The target is a DUF1659 domain-containing protein from Desulfitobacteriaceae.

Target sequence: MAVTEITLDSILSTKYQTGTTPAGGPVTRKRSLNYVKPTATSQDIYDVAAALSSLSQYPLLNVLLSKNWELIDE

Starting minibinder sequence: MPFMKRFLKKLAKKKGKKLSDDQMEELVEKAEKVLEIGLKYTGGSKKVFDAFMKLIEEEAADFIDEMELHQ

Structure prediction before any mutation:
């Protein structure tokens, strides 16, 4: 096999609602954490996001997890 | 003084705020839990530690502002 995968660090992104626009839509804030261990489960990552949101006391809207791989020809 | 408490006291002083002992203990407890859980599930490298400290600083600044509003 000439092509292999190298699992890279993942990226956690959280989005909070910090207010409301005059039109009634949410004002949001996004936080991102690089260097997430690629073996972390979705539940583990959500637990991290929940812990972070507890500091801000803003409602958590979304938790996004980006998985990354490098493909190499060896 | 524990590292997190020292860090958060400096942050509050920089913002010109003074938290009660109870308020400071609540903030420290939450921040230490975030760091513990984060390092456990995302790795414990210096890069991860620095990234978490930056996020904790940003969220704690908002917490400090909100705690003053509730005095």

All structures and binding effects here are computed predictions, and experiments might show something different.

## Step 1: Along helix 3

Problem: What does L55→F + D62→P + E66→I, all in binder helix 3, do to the starting design?

Solution: Predicted binding is weaker, so the start remains the incumbent, the best design so far. There, binder L55 rests against target R31, L33 and L52, binder D62 forms a salt bridge with target R29, and binder E66 grazes target Q57 and Y58. The variant cannot be placed reliably. Proline removes a charge and may distort the helix, but no mutation can be blamed alone.

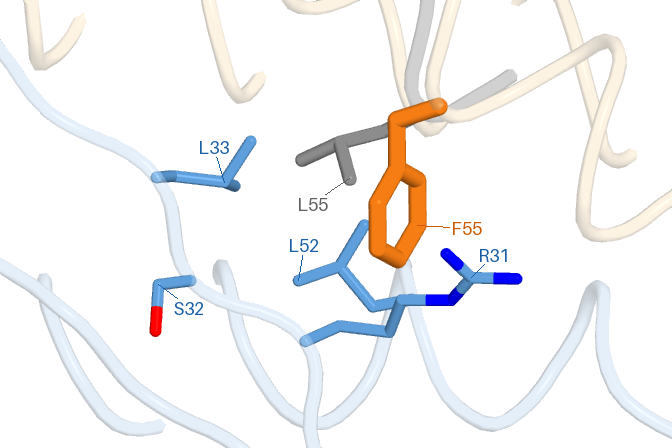
Binder L55→F, with the old side chain in gray, the new in orange, and target R31, S32, L33 and L52 in blue. These views use one predicted model apiece and draw its polar contacts as dashes; only those that persist from model to model count as bonds in the text.

## Step 2: Position 47

Problem: How does K47→L in binder helix 3 fare by itself?

Solution: The predicted effect is negative. Binder K47 lies against target Y35, and with leucine there is no dependable model of the complex. Lysine's long, positively charged side chain may suit that aromatic ring better than a branched hydrocarbon does.

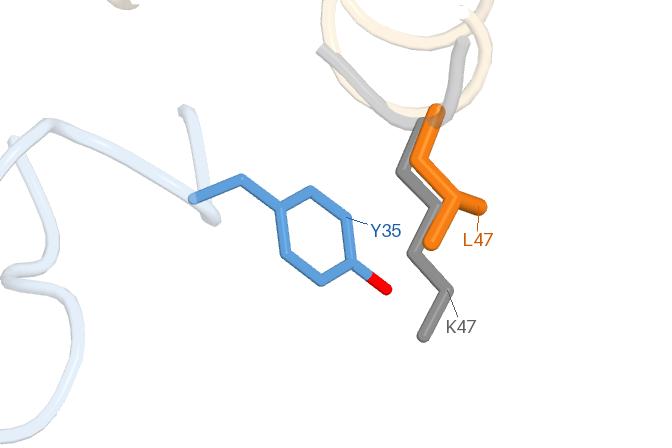
Binder K47→L beside target Y35.

## Step 3: An amide and two acids

Problem: What follows from I37→N + Y41→E + K47→D in the binder?

Solution: Predicted affinity is lower. In the incumbent, helix 2 residues I37 and Y41 both cover target V48, with Y41 also reaching target D44 and D47, while binder K47 meets target Y35. The variant's placement is uncertain. It plausibly gives up nonpolar packing while bringing a negative charge close to two target aspartates.

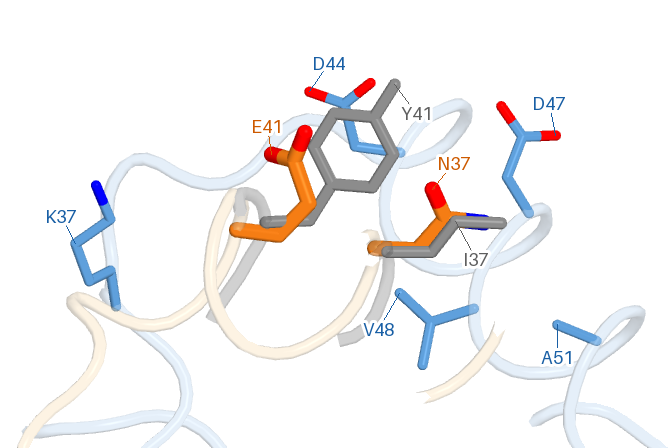
Binder Y41→E + I37→N near target K37, D44, D47 and V48.

## Step 4: Polar side chains on two helices

Problem: How does the binder respond to V34→E + F52→S + L55→Q?

Solution: It is predicted to bind more weakly. Binder V34 normally touches target A51, L52 and L55; binder F52, target L33 and V48; and binder L55, target R31, L33 and L52. No trustworthy arrangement emerges for the variant, but three polar replacements probably match this largely hydrophobic surface poorly.

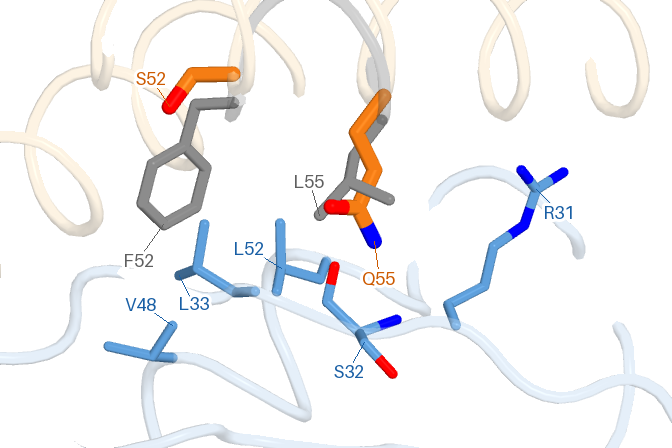
Binder L55→Q + F52→S with target R31, L33, V48 and L52.

## Step 5: Two phenylalanines

Problem: What is the effect of K47→F + L55→F in binder helix 3?

Solution: Predicted binding weakens. The incumbent sets K47 against target Y35 and its own L55 against target R31, L33 and L52, whereas the phenylalanines' contacts cannot be assigned with confidence. Both rings are hydrophobic, which suggests that shape or charge also matters at one or both sites.

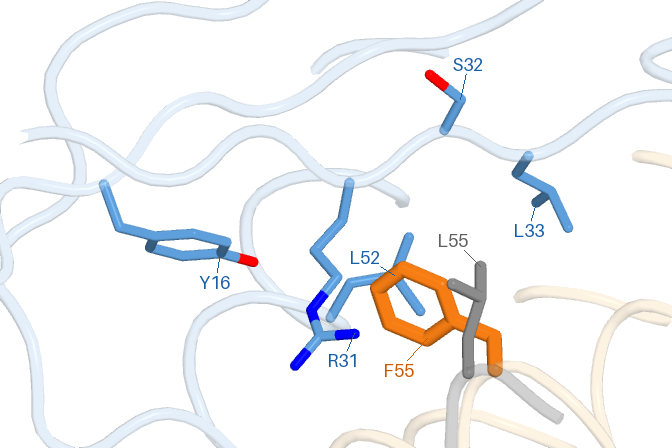
Binder L55→F among target Y16, R31, L33 and L52.

## Step 6: Positions 37 and 55

Problem: Where does a binder carrying I37→Y + L55→Q rank?

Solution: Predicted affinity is about the same, and the start remains the incumbent. Binder position 37 trades contact with target V48 for target D47. Binder Q55 only brushes target R31, S32, L33 and L52, where leucine packed more closely. The tyrosine may compensate, or glutamine may simply be tolerated.

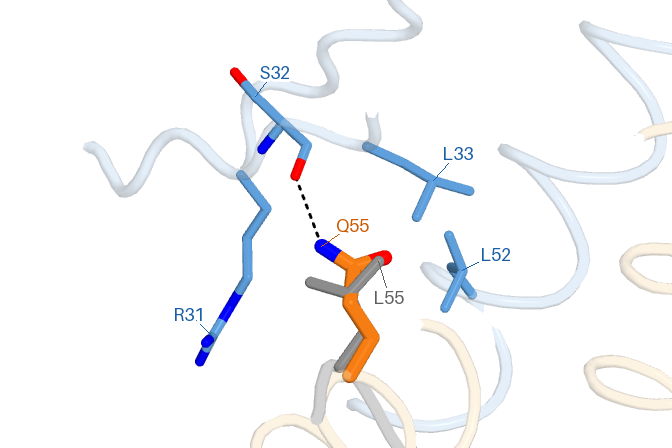
Binder L55→Q facing target R31, S32, L33 and L52.

## Step 7: Two glutamates

Problem: What happens with E59→A + E66→I in binder helix 3?

Solution: Predicted binding is far stronger, and this variant becomes the incumbent. Binder A59 gives up glutamate's salt bridge to target R31, keeps contact with target L55 and adds target S56. Binder I66 settles against target Q57 and Y58, which glutamate hardly reached.

Elsewhere, binder A31 gains target L55, binder I37 gains target D47, and the backbone hydrogen bond with target K37 passes from binder T42 to Y41. Closer nonpolar packing seems to outweigh the lost salt bridge, though the credit belongs to the pair of mutations.

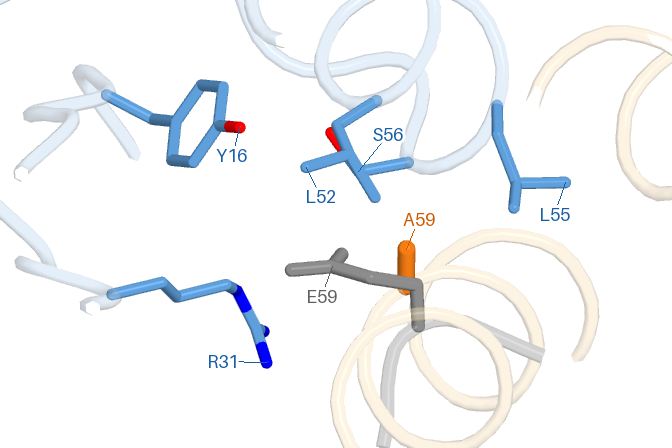
Binder E59→A with target R31, L52, L55 and S56.

## Step 8: Prolines and a glycine

Problem: How does E26→P + A31→G + I66→P, spanning binder helices 2 and 3, compare with the incumbent?

Solution: The predicted effect is strongly negative. In the incumbent, E26 skims target Q57, A31 meets target L55, and I66 lies on target Q57 and Y58. The variant has no reliable bound position. Proline and glycine both tend to destabilize helices, so the damage may extend to the fold that presents these side chains.

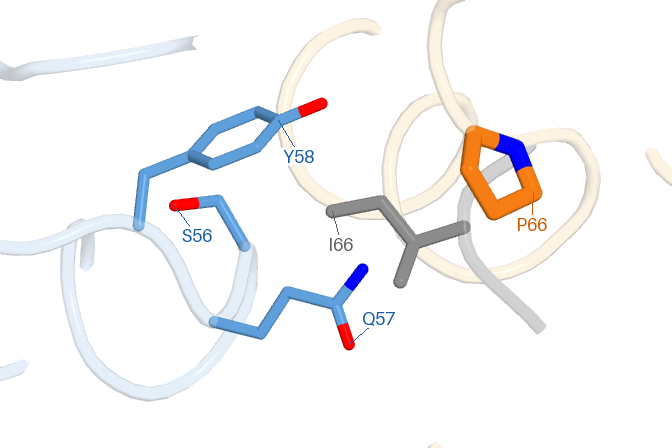
Binder I66→P next to target S56, Q57 and Y58.

## Step 9: Positions 30, 41 and 63

Problem: What does K30→R + Y41→I + F63→W do for the binder?

Solution: Predicted binding is essentially unchanged, so the incumbent stays. Binder R30 keeps target L55 and adds hydrogen bonds to target S54. Binder I41 loses tyrosine's hydrogen bond to target D44, retains the backbone bond to target K37, and nestles among target V36, A40, D44, I45 and V48. Binder W63 reaches target L55 as well as Q57, while binder M67 loses target Q57. The added contacts bring no net benefit.

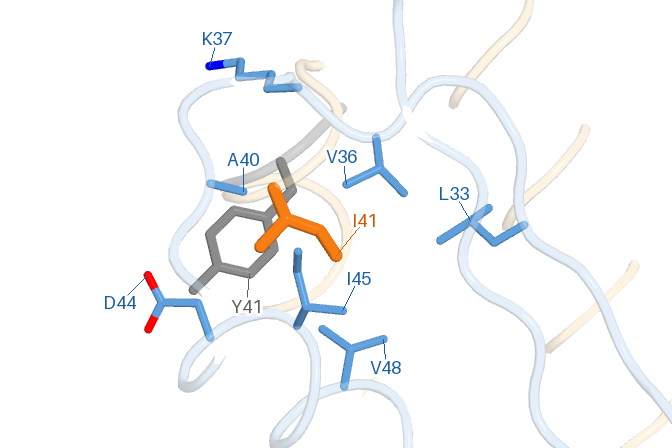
Binder Y41→I amid target V36, K37, A40, D44, I45 and V48.

## Step 10: Position 56

Problem: Does I56→V in binder helix 3 change anything?

Solution: The predicted effect is neutral, and isoleucine is kept. Binder I56 makes only glancing contact with target L55, and valine is similarly marginal against target L52 and L55. Removing one carbon probably matters little where packing is so light.

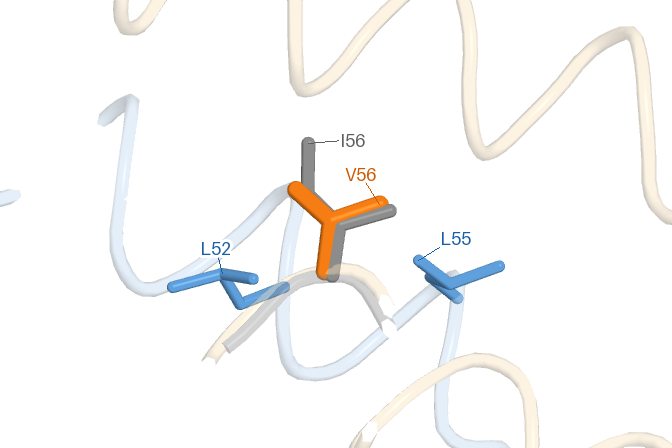
Binder I56→V near target L52 and L55.

## Step 11: Position 48

Problem: What comes of V48→A in binder helix 3?

Solution: Predicted affinity is much higher, making this the new incumbent. Alanine preserves valine's contact with target Y35, and binder A51, one turn along, now meets the same ring. This mutation is isolated, so it earns the credit. A smaller side chain may let the helix lie closer to the tyrosine, and alanine also favors a helix more than valine does.

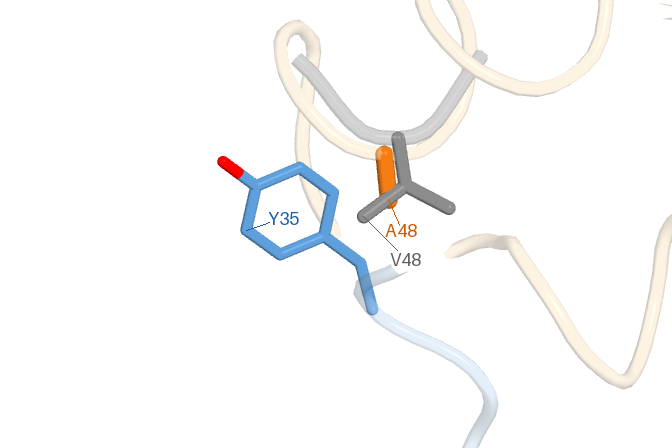
Binder V48→A beside target Y35.

## Step 12: Nonpolar exchanges

Problem: How does the binder fare with V34→F + L55→M + I66→V?

Solution: Much weaker binding is predicted. Binder F34 keeps target A51 and L52 but exchanges target L55 for V48. Binder M55 only grazes leucine's former partners, and binder V66 holds target Q57 without Y58. Despite some gains elsewhere, binder A48 and A51 both lose target Y35. The bulky ring at 34 may shift the helices, although it is not tested alone.

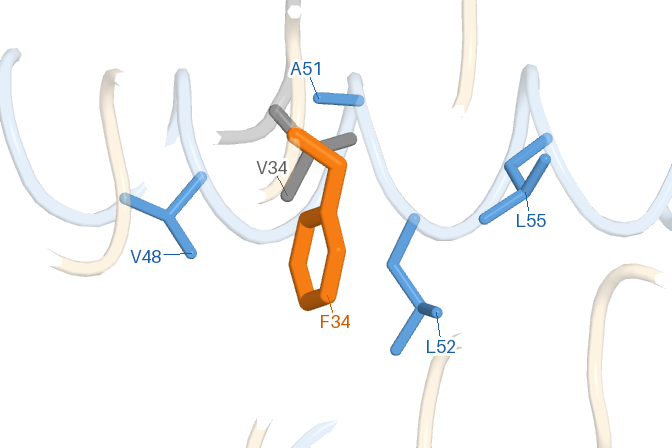
Binder V34→F against target V48, A51, L52 and L55.

## Step 13: The loop and helix 3

Problem: What results from G43→L + F52→Y + I66→V in the binder?

Solution: Predicted affinity drops. Where glycine had no steady partner, binder loop residue L43 touches target D9, Y35 and K37 and forms a backbone hydrogen bond with that tyrosine. Binder Y52 adds target V48 to L33, and binder V66 retains target Q57 and Y58. Binder I37 loses target D47, but these mostly added contacts do not explain the decline.

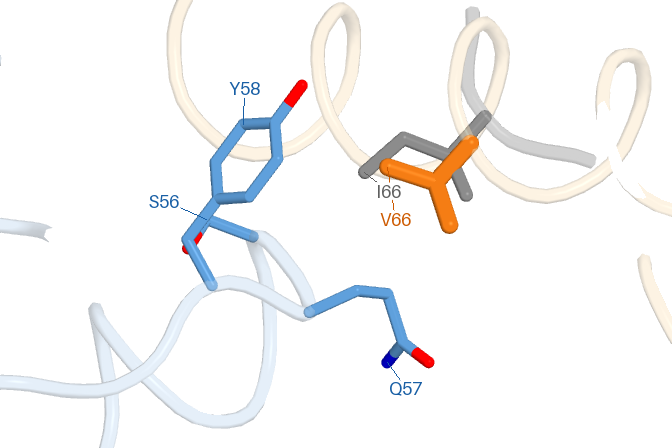
Binder I66→V with target S56, Q57 and Y58.

## Step 14: Positions 40, 41 and 66

Problem: Where does K40→R + Y41→I + I66→E leave the binder?

Solution: Predicted affinity holds roughly level, and the incumbent stands. Binder R40 loses lysine's hydrogen bond with target K37, while binder I41 again trades a hydrogen bond to target D44 for broader packing. Binder E66 keeps target Y58 but loses Q57. New hydrogen bonds join binder K30 to target S54 and binder G43 to target Y35. Restoring glutamate at 66 is tolerated here, which cautions against crediting step 7 to isoleucine alone.

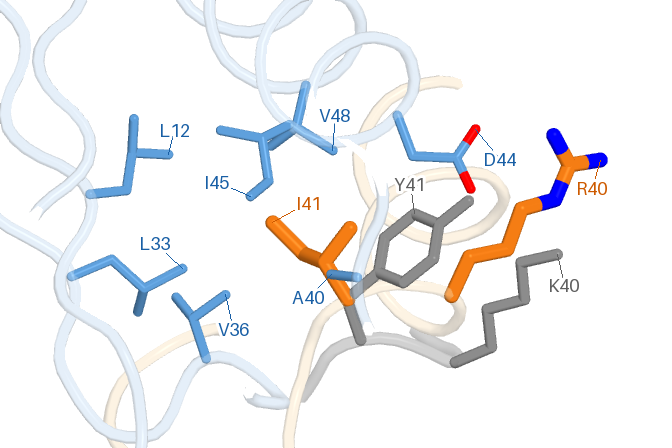
Binder Y41→I + K40→R near target V36, A40, D44, I45 and V48.

## Step 15: Two leucines

Problem: What is the outcome of L27→I + L55→P in the binder?

Solution: Predicted binding is far weaker. Binder position 27, in helix 2, scarcely reaches target L55 with either side chain. Binder P55 replaces leucine's packing with faint contacts to target S32, L33 and L52. Proline is the likelier cause, since it also removes a backbone hydrogen bond donor from the middle of helix 3.

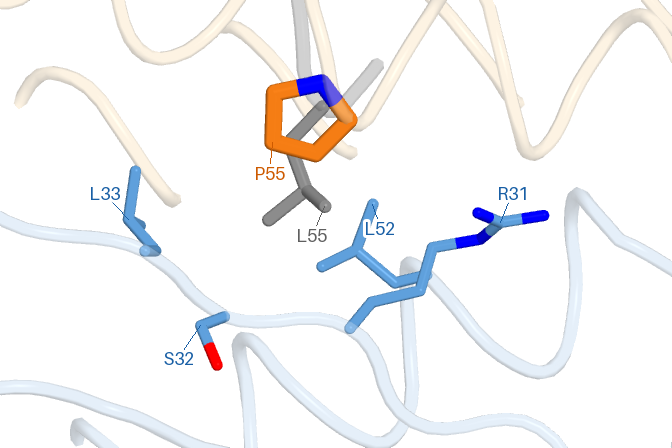
Binder L55→P opposite target R31, S32, L33 and L52.

## Step 16: Branched side chains

Problem: How does a binder with I37→L + Y41→I + F52→I compare?

Solution: The predicted effect is positive, and all three mutations enter the incumbent. Binder L37 keeps target D47 but releases V48. Binder I41 covers that valine along with target V36, A40, D44 and I45, preserving the backbone bond to target K37. Binder I52 holds target L33 as phenylalanine did.

Target D44 loses its hydrogen bond to tyrosine but gains a salt bridge with binder K40, and binder T42 picks up target Y35. Because Y41→I also appears in two neutral variants, the gain may depend on the accompanying mutations.

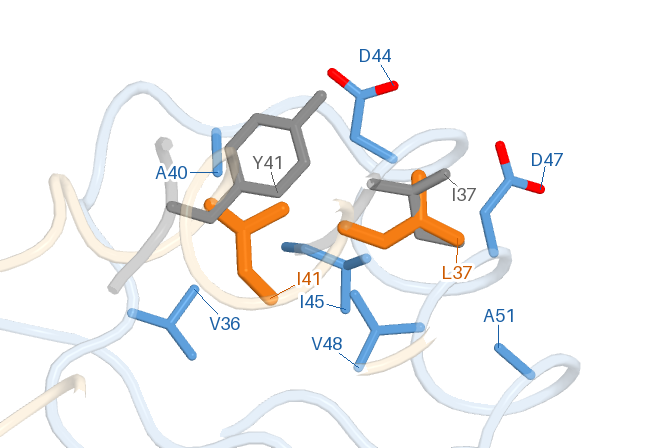
Binder Y41→I + I37→L with target V36, A40, D44, I45, D47 and V48.

## Step 17: Positions 55, 58 and 63

Problem: What does L55→S + E58→H + F63→L in binder helix 3 bring?

Solution: Predicted affinity is lower, so the incumbent is retained. Binder S55 only skims target S32, L33 and L52, and binder H58 replaces a salt bridge to target R31 with a hydrogen bond and packing. Binder L63 still meets target Q57, but binder I66 and M67 lose their hold on that region. Looser packing along helix 3 and the lost charge pair may both contribute.

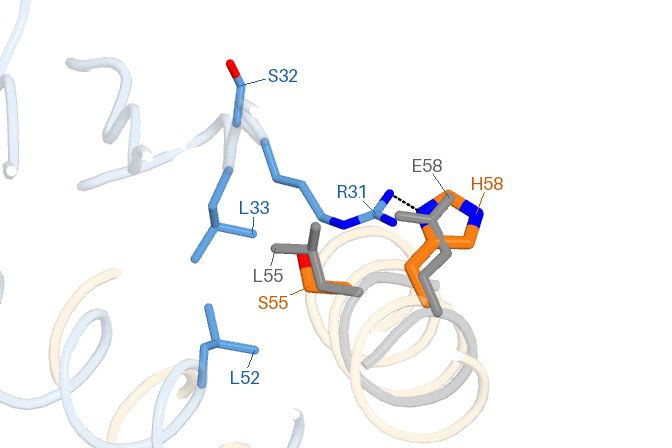
Binder L55→S + E58→H beside target R31, S32, L33 and L52.

## What the predictions favor

The best design is the step 16 variant, with far stronger predicted binding than the start. It carries I37→L + Y41→I + V48→A + F52→I + E59→A + E66→I.

Final sequence: MPFMKRFLKKLAKKKGKKLSDDQMEELVEKAEKVLELGLKITGGSKKAFDAIMKLIEEAAADFIDIMELHQ

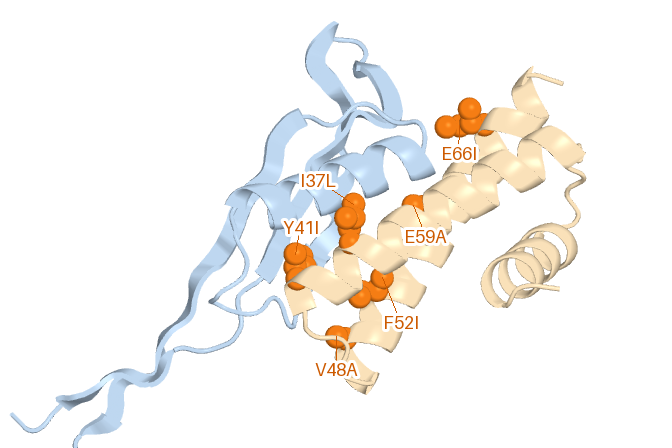
The whole final complex, with the target in pale blue, the binder in pale orange and side chains that differ from the start as orange spheres.

The predictions favor two intact helices presenting small or medium nonpolar side chains. On binder helix 2, A31 and V34 cover the target patch around L55, and L37 meets target D47. Binder I41 fits among target V36, A40, I45 and V48, with its backbone bonded to target K37.

On binder helix 3, alanine at 48 beside target Y35 has the clearest individual support, and lysine is preferred over leucine at 47. Binder I52 and L55 supply aliphatic packing against target L33. Binder A59, facing target L55 and S56, is favored together with binder I66, facing target Q57 and Y58. Complementary charges border this surface: binder K40 pairs with target D44, and binder E58 and D62 with the target's R29 and R31 patch.

The predictions disfavor helical prolines, several polar replacements at once in the hydrophobic face, and combinations with a bulky or charged residue at binder position 34. No variant replacing binder L55 improves predicted binding, although one with glutamine breaks even. These warnings rest on combined mutations, so they are less certain for any single residue.